Changing an antibody's side chains against a Nocardia EFTu-like domain protein

The target is a translation elongation factor EFTu-like domain-containing protein from Nocardia.

Target sequence: MTEVNFTVTDVFDIQTRDGLLVAGQLVSGEITAGDVLRNATTGKPVTVLGVEFHSSREPGRFTLIIDRRDHAHIQVGQHLEGPR

Starting antibody Fv, numbered sequentially along each chain: VH: QVQLQESGAGLVKPSETLSLTCGVAGGSISGFTWSWIRQPPGKGLEWIGEIDADGDTNYNPSLKSRVTISVDTSKSQFSLKLSSVTAADTAVYYCARVLPLSTSLVLFVYWGQGTLVTVSS VL: DIQMTQSPSILSASVGDRVTITCRASQSTNNPVAWYQQKPGKAPTLVIIDTLSLKSGVPSRFSGTESGTEFTLTISSLQPDDFATYYCQQYYNGVATFGQGTKLEIK

Modelled complex:
């Protein structure tokens, strides 16, 4: 299995969603609900609750639903990797 | 930290083609969707169109016959051409990165500072 | 094509006031609406997505509602930094549409 490499491009906290919306580019690997990724710079965990969207217009673009408790573990421009 | 900057002639004669370029720095131009939005002085925002990662375009139906948006990945730029301009095309022109959060939720999060283009004899 | 009609066009208010700006879509799409703030000489900035969704760093005094084709942006207690022009925006069938804007100015 190819290791996940996901580049974070945007982070939104939309109250009507079940978690933090994290938009980005999936460079390698596959992401599924329940995955625990890590911040490649800090090692801190990033829990994927689900995949909100993956774009046919921008291949590799995903919008993930991330556990809100991990908000401080994610910044725009950082990489997420795994599996965990 | 994507940074966008519009450039091009600030004065265009009627019936000619308005041509603008947006430089993209601090991130990749490839793999994203890009847009042009304009604002006539003292008026509201008007979406012009967009170009996706595959080079496919969507244009404002009211402008579609006159608009071309293109990308030059080697220069990290995308451009707008608007043909047959009139005084009604005088506006501040913004370039922006499109953020498609879903099929029904498409946002404009990173904007250039805008450039005024005046159409005048 | 969707048309987005904002009201009022100009809203005069004082610091501390509660204000509401309305945006109405010309037809039902079930699509959410985004709200942008624009200050003179600056590009617009995203404020709210959908009804209660805030972009990171936006003050909690901003909130939104939706009912059918009607969307609102409410500022519960105006601050000096809130005097600006506000635009709603929807995306439907490949077309982004902005409202004509609401100028919120000091009374």
């Amino acid at each position: 299995m190819t290791e996940v490499n996901f580049t974070v491009t945007d982070v939104f906290d939309i109250q009507t969603r079940d978690g933090l919306l994290v938009a980005g580019q999936l460079v390698s690997g596959e992401i599924t609900a329940g995955d625990v990724l890590r911040n490649a710079t800090t090692g801190k965990p990033v829990t994927v609750l689900g995949v909100e969207f993956h774009s046919s217009r921008e291949p590799g673009r995903f919008t993930l639903i991330i556990d809100r408790r991990d908000h401080a573990h994610i910044q725009v421009g950082q990489h997420l990797e795994g599996p965990r | 930290q994507v940074q966008l900057q519009e450039s091009g002639a600030g004065l265009v004669k009627p019936s000619e083609t308005l041509s603008l370029t947006c430089g993209v720095a601090g991130g990749s131009i490839s793999g994203f969707t890009w847009s042009w939005i304009r604002q006539p002085p003292g008026k509201g925002l008007e979406w012009i169109g967009e170009i996706d990662a595959d080079g496919d375009t969507n244009y404002n139906p009211s402008l579609k016959s006159r608009v071309t948006i293109s990308v030059d990945t080697s220069k990290s730029q995308f451009s707008l051409k608007l043909s047959s301009v009139t005084a009604a095309d005088t506006a501040v022109y913004y370039c922006a990165r499109v953020l498609p959060l879903s099929t029904s939720l498409v946002l404009f999060v990173y904007w250039g500072q805008g450039t005024l283009v005046t159409v005048s004899s | 094509d969707i048309q987005m009609t904002q009201s009022p066009s100009i809203l005069s208010a004082s610091v501390g006031d509660r204000v509401t700006i309305t945006c109405r879509a010309s037809q039902s799409t079930n699509n959410p609406v985004a709200w942008y703030q624009q200050k003179p000489g600056k590009a617009p900035t995203l404020v709210i997505i959908d009804t209660l969704s805030l972009k990171s760093g936006v003050p909690s005094r901003f909130s939104g509602t939706e009912s059918g084709t009607e969307f609102t942006l409410t500022i519960s207690s105006l601050q000096p930094d809130d005097f600006a022009t506000y635009y709603c925006q929807q995306y439907y069938n490949g077309v982004a549409t902005f409202g004509q804007g609401t100028k919120l100015e000091i009374k």

Every structure and binding outcome described here is predicted by computer rather than measured.

The starting antibody is our initial reference. The first design makes heavy-chain G31A in CDR-H1, where the glycine only grazes target E58. The mutation leaves predicted affinity about the same, so the glycine stays. The antibody shifts and the alanine brushes target Q25, E58 and R61, probably too lightly to matter.

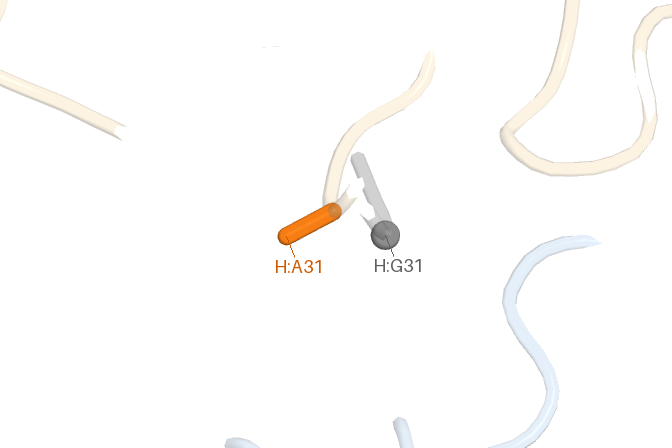
Heavy-chain G31A, with the old side chain gray and the new one orange; target residues, blue in close-ups, are too distant to appear here. Only one of the repeated predictions is pictured each time, with dashes for its possible hydrogen bonds; the text goes by what most predictions agree on, which may be fewer bonds.

Heavy-chain P100N replaces a CDR-H3 proline that rests against target E58. Predicted binding holds steady, and the reference stands. In a shifted pose, the asparagine packs against and hydrogen-bonds to E58, and makes a backbone hydrogen bond with target H54. These bonds may only repay the cost of taking polar groups out of water.

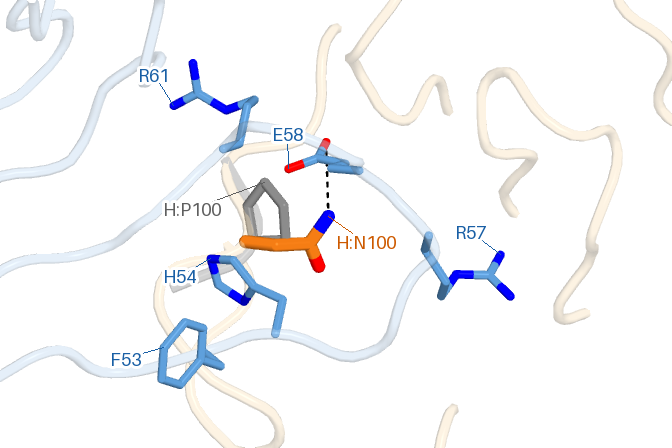
Heavy-chain P100N among target F53, H54, R57, E58 and R61.

Heavy-chain P100F puts an aromatic ring in place of the same proline beside target E58. In this variant, the modelled bond with the target is stronger, and it becomes the reference. The phenylalanine lies against target F53 and E58, the pose shifts, and heavy-chain D52 gains a salt bridge to target R57. Packing between the two rings plausibly helps, as may the repositioning.

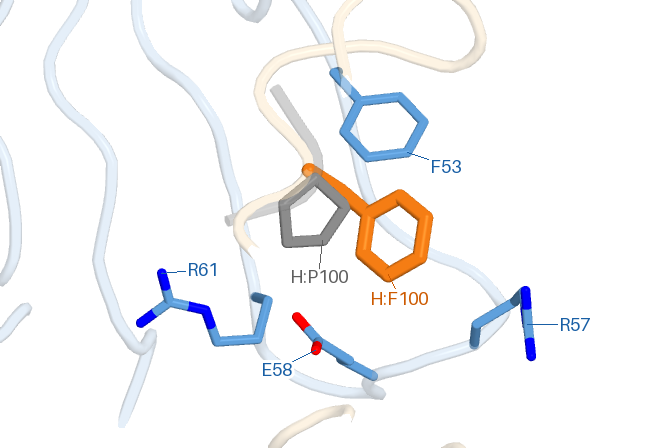
Heavy-chain P100F among target F53, R57, E58 and R61.

Next door, heavy-chain L101T changes a leucine that packs against target F12 and has a backbone hydrogen bond to target T63. L101T greatly weakens predicted binding and is dropped. The variant cannot be placed reliably on the target, so its contacts are unknown. A short, polar threonine may be unable to fill the leucine's hydrophobic site.

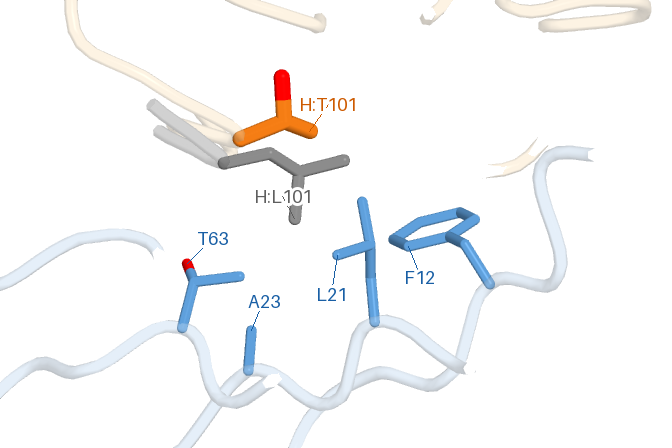
Heavy-chain L101T, laid onto the reference pose, with target F12, L21, A23 and T63.

Light-chain L52T alters a CDR-L2 leucine that just reaches target Q15. The mutation boosts predicted affinity by a large margin and joins heavy-chain P100F in the reference. The threonine itself only skims target Q15 and T16, but light-chain S53 gains a hydrogen bond to the Q15 backbone, and heavy-chain L107 settles against target F12. The benefit therefore seems indirect, perhaps coming from better seating of the loops.

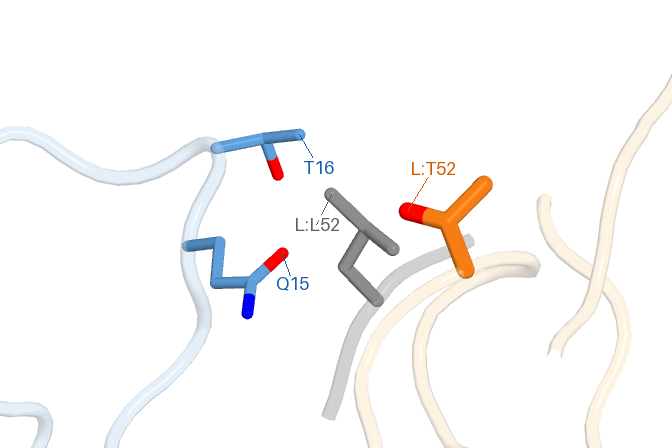
Light-chain L52T beside target Q15 and T16.

Heavy-chain G31R returns to the CDR-H1 glycine, now in faint contact with target E58 and R61. Computed binding deteriorates versus the reference, which keeps its glycine. The arginine leans on target Q25, but hydrogen bonds vanish between heavy-chain A53 and target R57, light-chain D50 and target T16, and light-chain S53 and target Q15. Since alanine is tolerated, arginine's bulk or charge probably nudges both chains out of position.

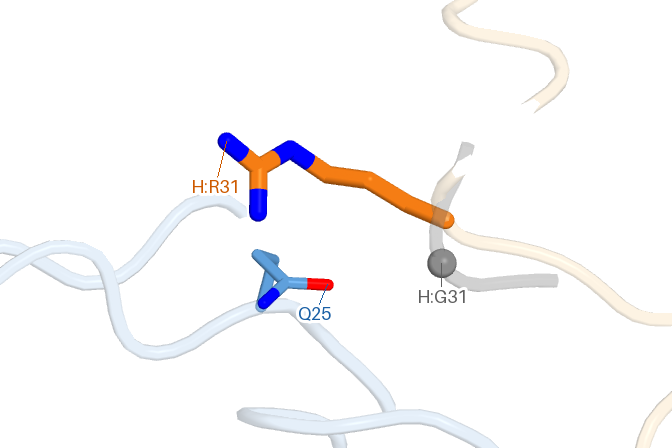
Heavy-chain G31R beside target Q25.

Heavy-chain D52E+L107I changes the CDR-H2 aspartate that forms a salt bridge with target R57 and a CDR-H3 leucine lying against target F12. The modelled bond with the target is far weaker than in the reference, and neither change is kept. The glutamate touches R57 without the salt bridge, and the isoleucine hardly reaches F12. Heavy-chain Y110 gains a hydrogen bond to target D10, but heavy-chain A53 loses its backbone bond to R57 and light-chain K55 leaves F12. Both changes preserve chemistry, so shape is the likely problem, though their effects cannot be separated.

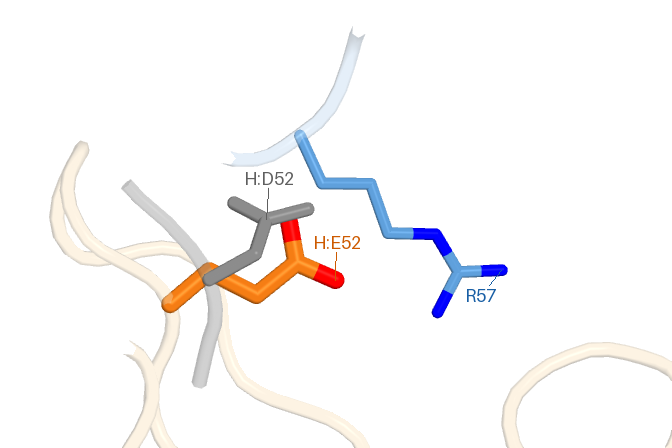
Heavy-chain D52E beside target R57.

Heavy-chain F32E places a negative charge where a CDR-H1 ring rests on target R61. F32E weakens predicted binding and is set aside. The glutamate forms a salt bridge with R61 and a hydrogen bond with target Q25, yet it also sits near the negative target E58, and heavy-chain A53 loses its backbone bond to target R57. Repulsion and the missing ring may outweigh the new polar bonds.

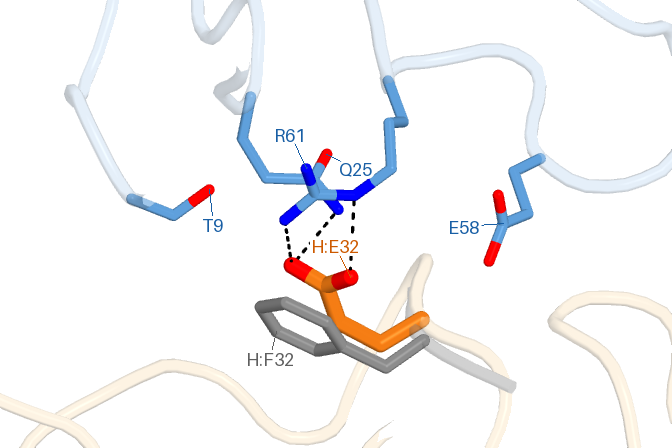
Heavy-chain F32E among target T9, Q25, E58 and R61.

Heavy-chain D52F+D56S removes two CDR-H2 aspartates, the first salt-bridged to target R57 and the second only brushing it. Predicted binding improves over the reference, and both changes are carried forward. The phenylalanine packs along R57, the serine hydrogen-bonds to it, and heavy-chain D54 pairs with it backbone to backbone. Heavy-chain E50 also loses its salt bridge to R57, while heavy-chain R97 no longer sits close to the similarly charged target R61. Packing and hydrogen bonds can apparently stand in for charge pairing here, but neither change can be credited alone.

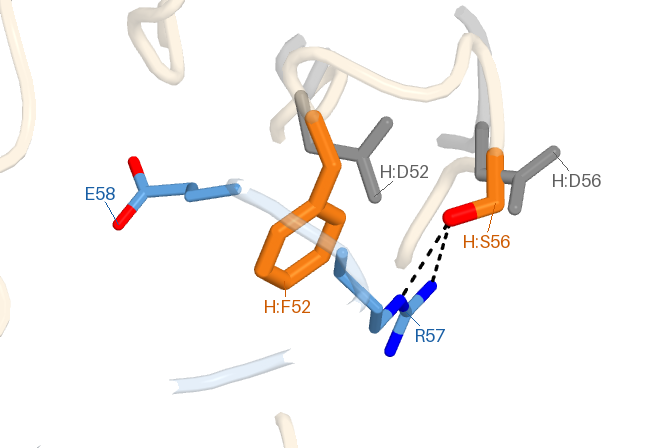
Heavy-chain D52F+D56S beside target R57 and E58.

Heavy-chain A53M enlarges a CDR-H2 alanine that touches target E58 and shares a backbone hydrogen bond with target R57. The mutation compromises predicted affinity, so the alanine stays. The methionine meets target P59 instead, and both it and heavy-chain D54 lack the backbone bonds to R57. The longer side chain probably holds the two backbones apart.

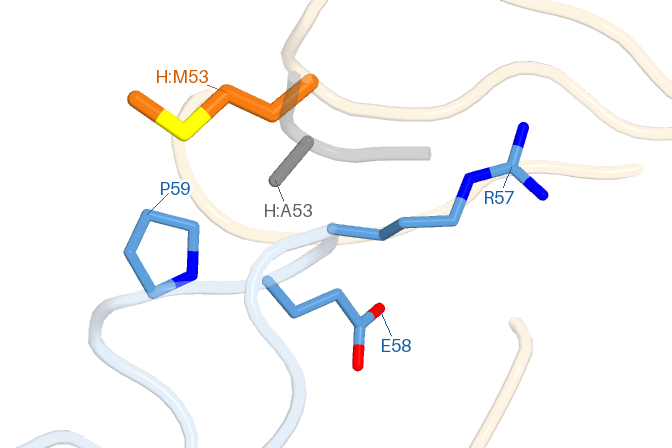
Heavy-chain A53M beside target R57, E58 and P59.

Heavy-chain F32Y + light-chain K55Q alters the ring that now contacts target T9, Q25 and R61, along with a CDR-L2 lysine lying against target F12. Predicted binding holds steady, leaving the reference unchanged. The tyrosine keeps Q25 and R61 but not T9, and the glutamine scarcely meets F12. Heavy-chain L101 gains a backbone hydrogen bond to target T63 while heavy-chain Y110 loses its bond to target D10, so gains and losses may cancel.

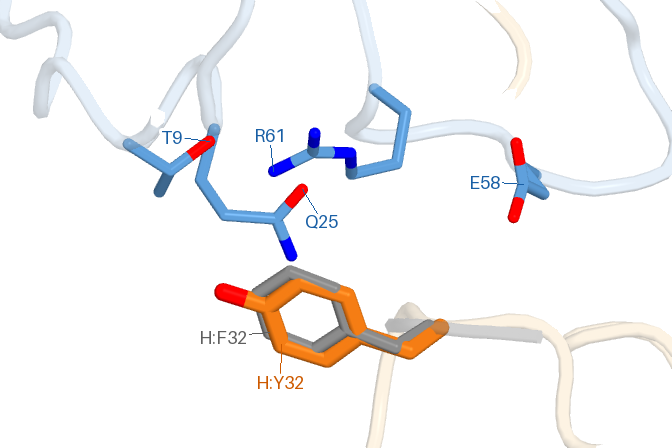
Heavy-chain F32Y among target T9, Q25, E58 and R61.

Heavy-chain F100P + light-chain N30S restores proline where phenylalanine packs against target F53 and makes a backbone hydrogen bond to target T63. It also changes a CDR-L1 asparagine with no consistent target contact. The modelled bond with the target is far weaker than in the reference, and the pair is discarded. The proline touches target F53 and E58 but lacks the T63 bond, and heavy-chain L107 and light-chain K55 come off target F12. The serine has no consistent contact either, which makes the proline the likelier cause, in keeping with the earlier P100F result.

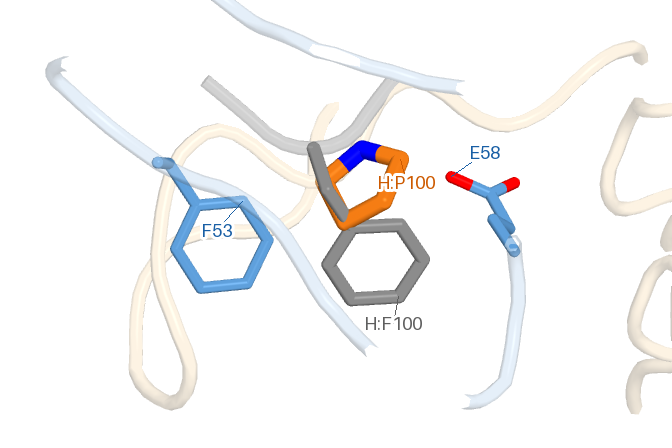
Heavy-chain F100P beside target F53 and E58.

Heavy-chain L99F enlarges a CDR-H3 leucine seated against target D10 and F12. L99F weakens predicted binding and is not kept. The ring contacts target F12 and A23, but heavy-chain F100 loses its backbone bond to target T63 and heavy-chain L101 leaves F12. The extra bulk seems to displace its neighbors.

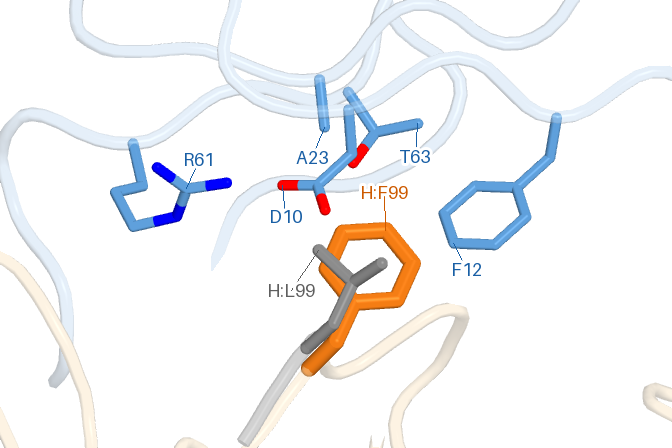
Heavy-chain L99F among target D10, F12, A23, R61 and T63.

Heavy-chain L101Y replaces the leucine now nestled against target F12 and L21. The mutation severely compromises predicted affinity, and the leucine stays. The tyrosine keeps L21 and makes a backbone hydrogen bond to target H54, but gives up F12. Heavy-chain F100 moves from target F53 and T63 to target S55 and E58. Together with the threonine result, this suggests a site closely fitted to leucine's size and nonpolar character.

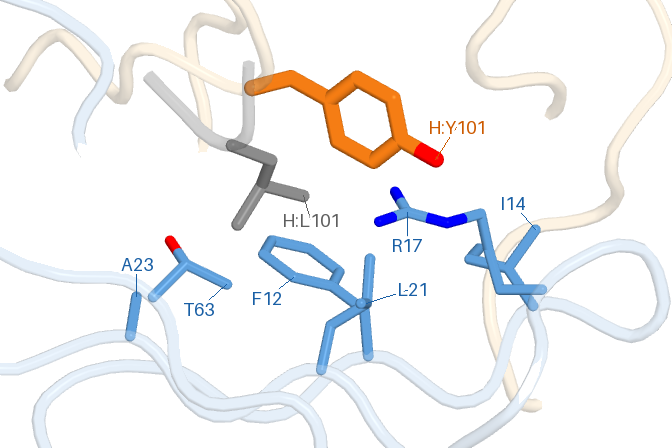
Heavy-chain L101Y among target F12, I14, R17, L21, A23 and T63.

Heavy-chain S56T adds a methyl group to the CDR-H2 serine that hydrogen-bonds to target R57. Computed binding holds steady versus the reference, which keeps serine. Threonine makes the same bond, so the shared hydroxyl probably explains the tie.

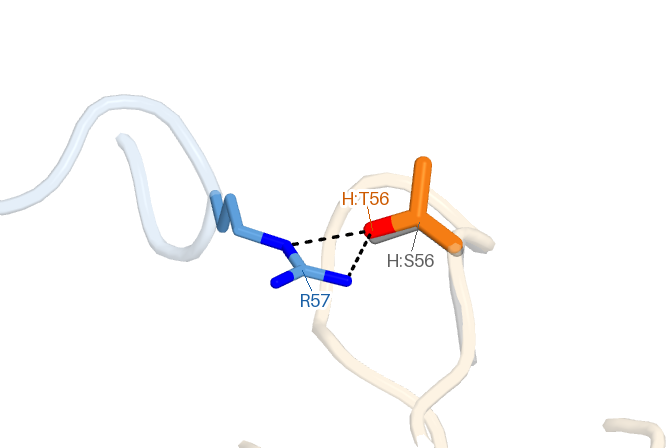
Heavy-chain S56T beside target R57.

Heavy-chain F32Y, now on its own, adds a hydroxyl to the ring touching target T9, Q25 and R61. The modelled bond with the target is about as strong as in the reference, which stands. The tyrosine again holds Q25 and R61 without T9, suggesting that either aromatic ring serves.

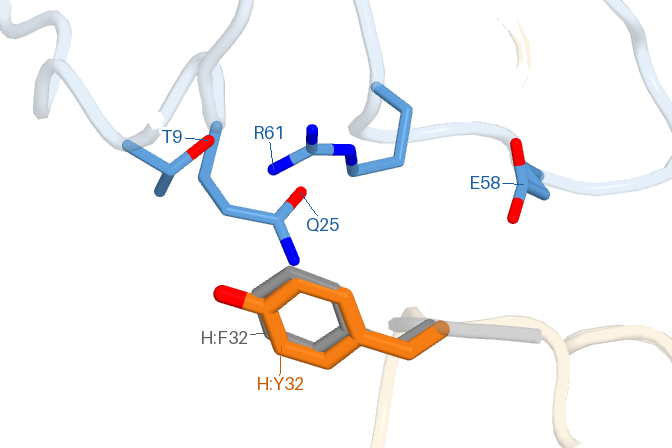
Heavy-chain F32Y alone, among target T9, Q25, E58 and R61.

Heavy-chain F52Y+F100R changes two phenylalanines, the first lying along target R57 and the second against target F53 with a backbone bond to target T63. The pair weakens predicted binding and is dropped. The tyrosine still contacts R57, though heavy-chain N58 loses its hydrogen bond to that residue. The arginine keeps the T63 bond but trades F53 for target E58. Lost aromatic packing is a plausible cause, but the tyrosine may contribute too.

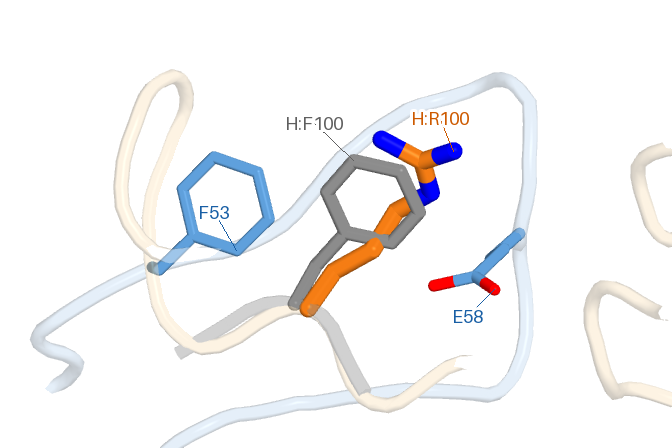
Heavy-chain F100R beside target F53 and E58.

The best design overall carries heavy-chain D52F+D56S+P100F and light-chain L52T. It is predicted to bind far better than the starting antibody, with a confidently modelled interface.

Its sequence is: VH: QVQLQESGAGLVKPSETLSLTCGVAGGSISGFTWSWIRQPPGKGLEWIGEIFADGSTNYNPSLKSRVTISVDTSKSQFSLKLSSVTAADTAVYYCARVLFLSTSLVLFVYWGQGTLVTVSS VL: DIQMTQSPSILSASVGDRVTITCRASQSTNNPVAWYQQKPGKAPTLVIIDTTSLKSGVPSRFSGTESGTEFTLTISSLQPDDFATYYCQQYYNGVATFGQGTKLEIK

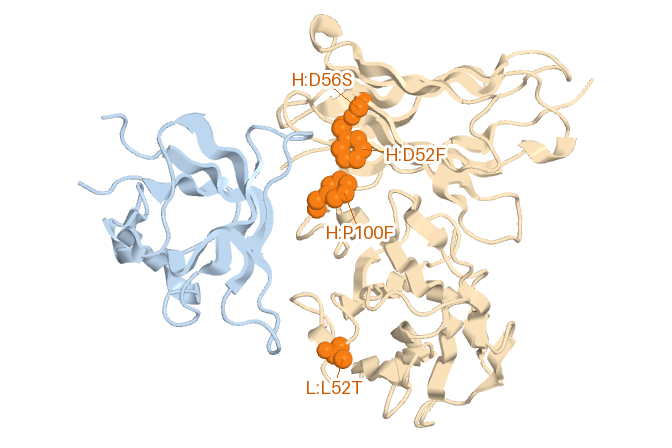
The whole final complex, with the target pale blue, the antibody pale orange and the side chains that differ from the start as orange spheres.

Against this target, the predictions favor a closely fitted hydrophobic cluster around target F12, I14 and L21. Heavy-chain L99, L101 and L107 supply it with light-chain I49, and the evidence for keeping leucine is strongest at heavy-chain 101. Phenylalanine is favored at heavy-chain 100, facing target F53. At light-chain 52, small, polar threonine is preferred to leucine, in a loop where light-chain D50 pairs with target R17.

Around target R57 and E58, the predictions favor packing and hydrogen bonds: phenylalanine at heavy-chain 52 combined with serine or threonine at 56, and a small alanine at 53 that lets the backbones meet. Heavy-chain T33, D54 and N58 add hydrogen bonds there, while either phenylalanine or tyrosine at heavy-chain 32 covers target Q25 and R61.

The predictions disfavor arginine at heavy-chain 31, glutamate at 32, and added bulk at 53, 99 or 101. Each of these makes a new contact while costing existing ones elsewhere, so judge a change by what happens across the whole interface.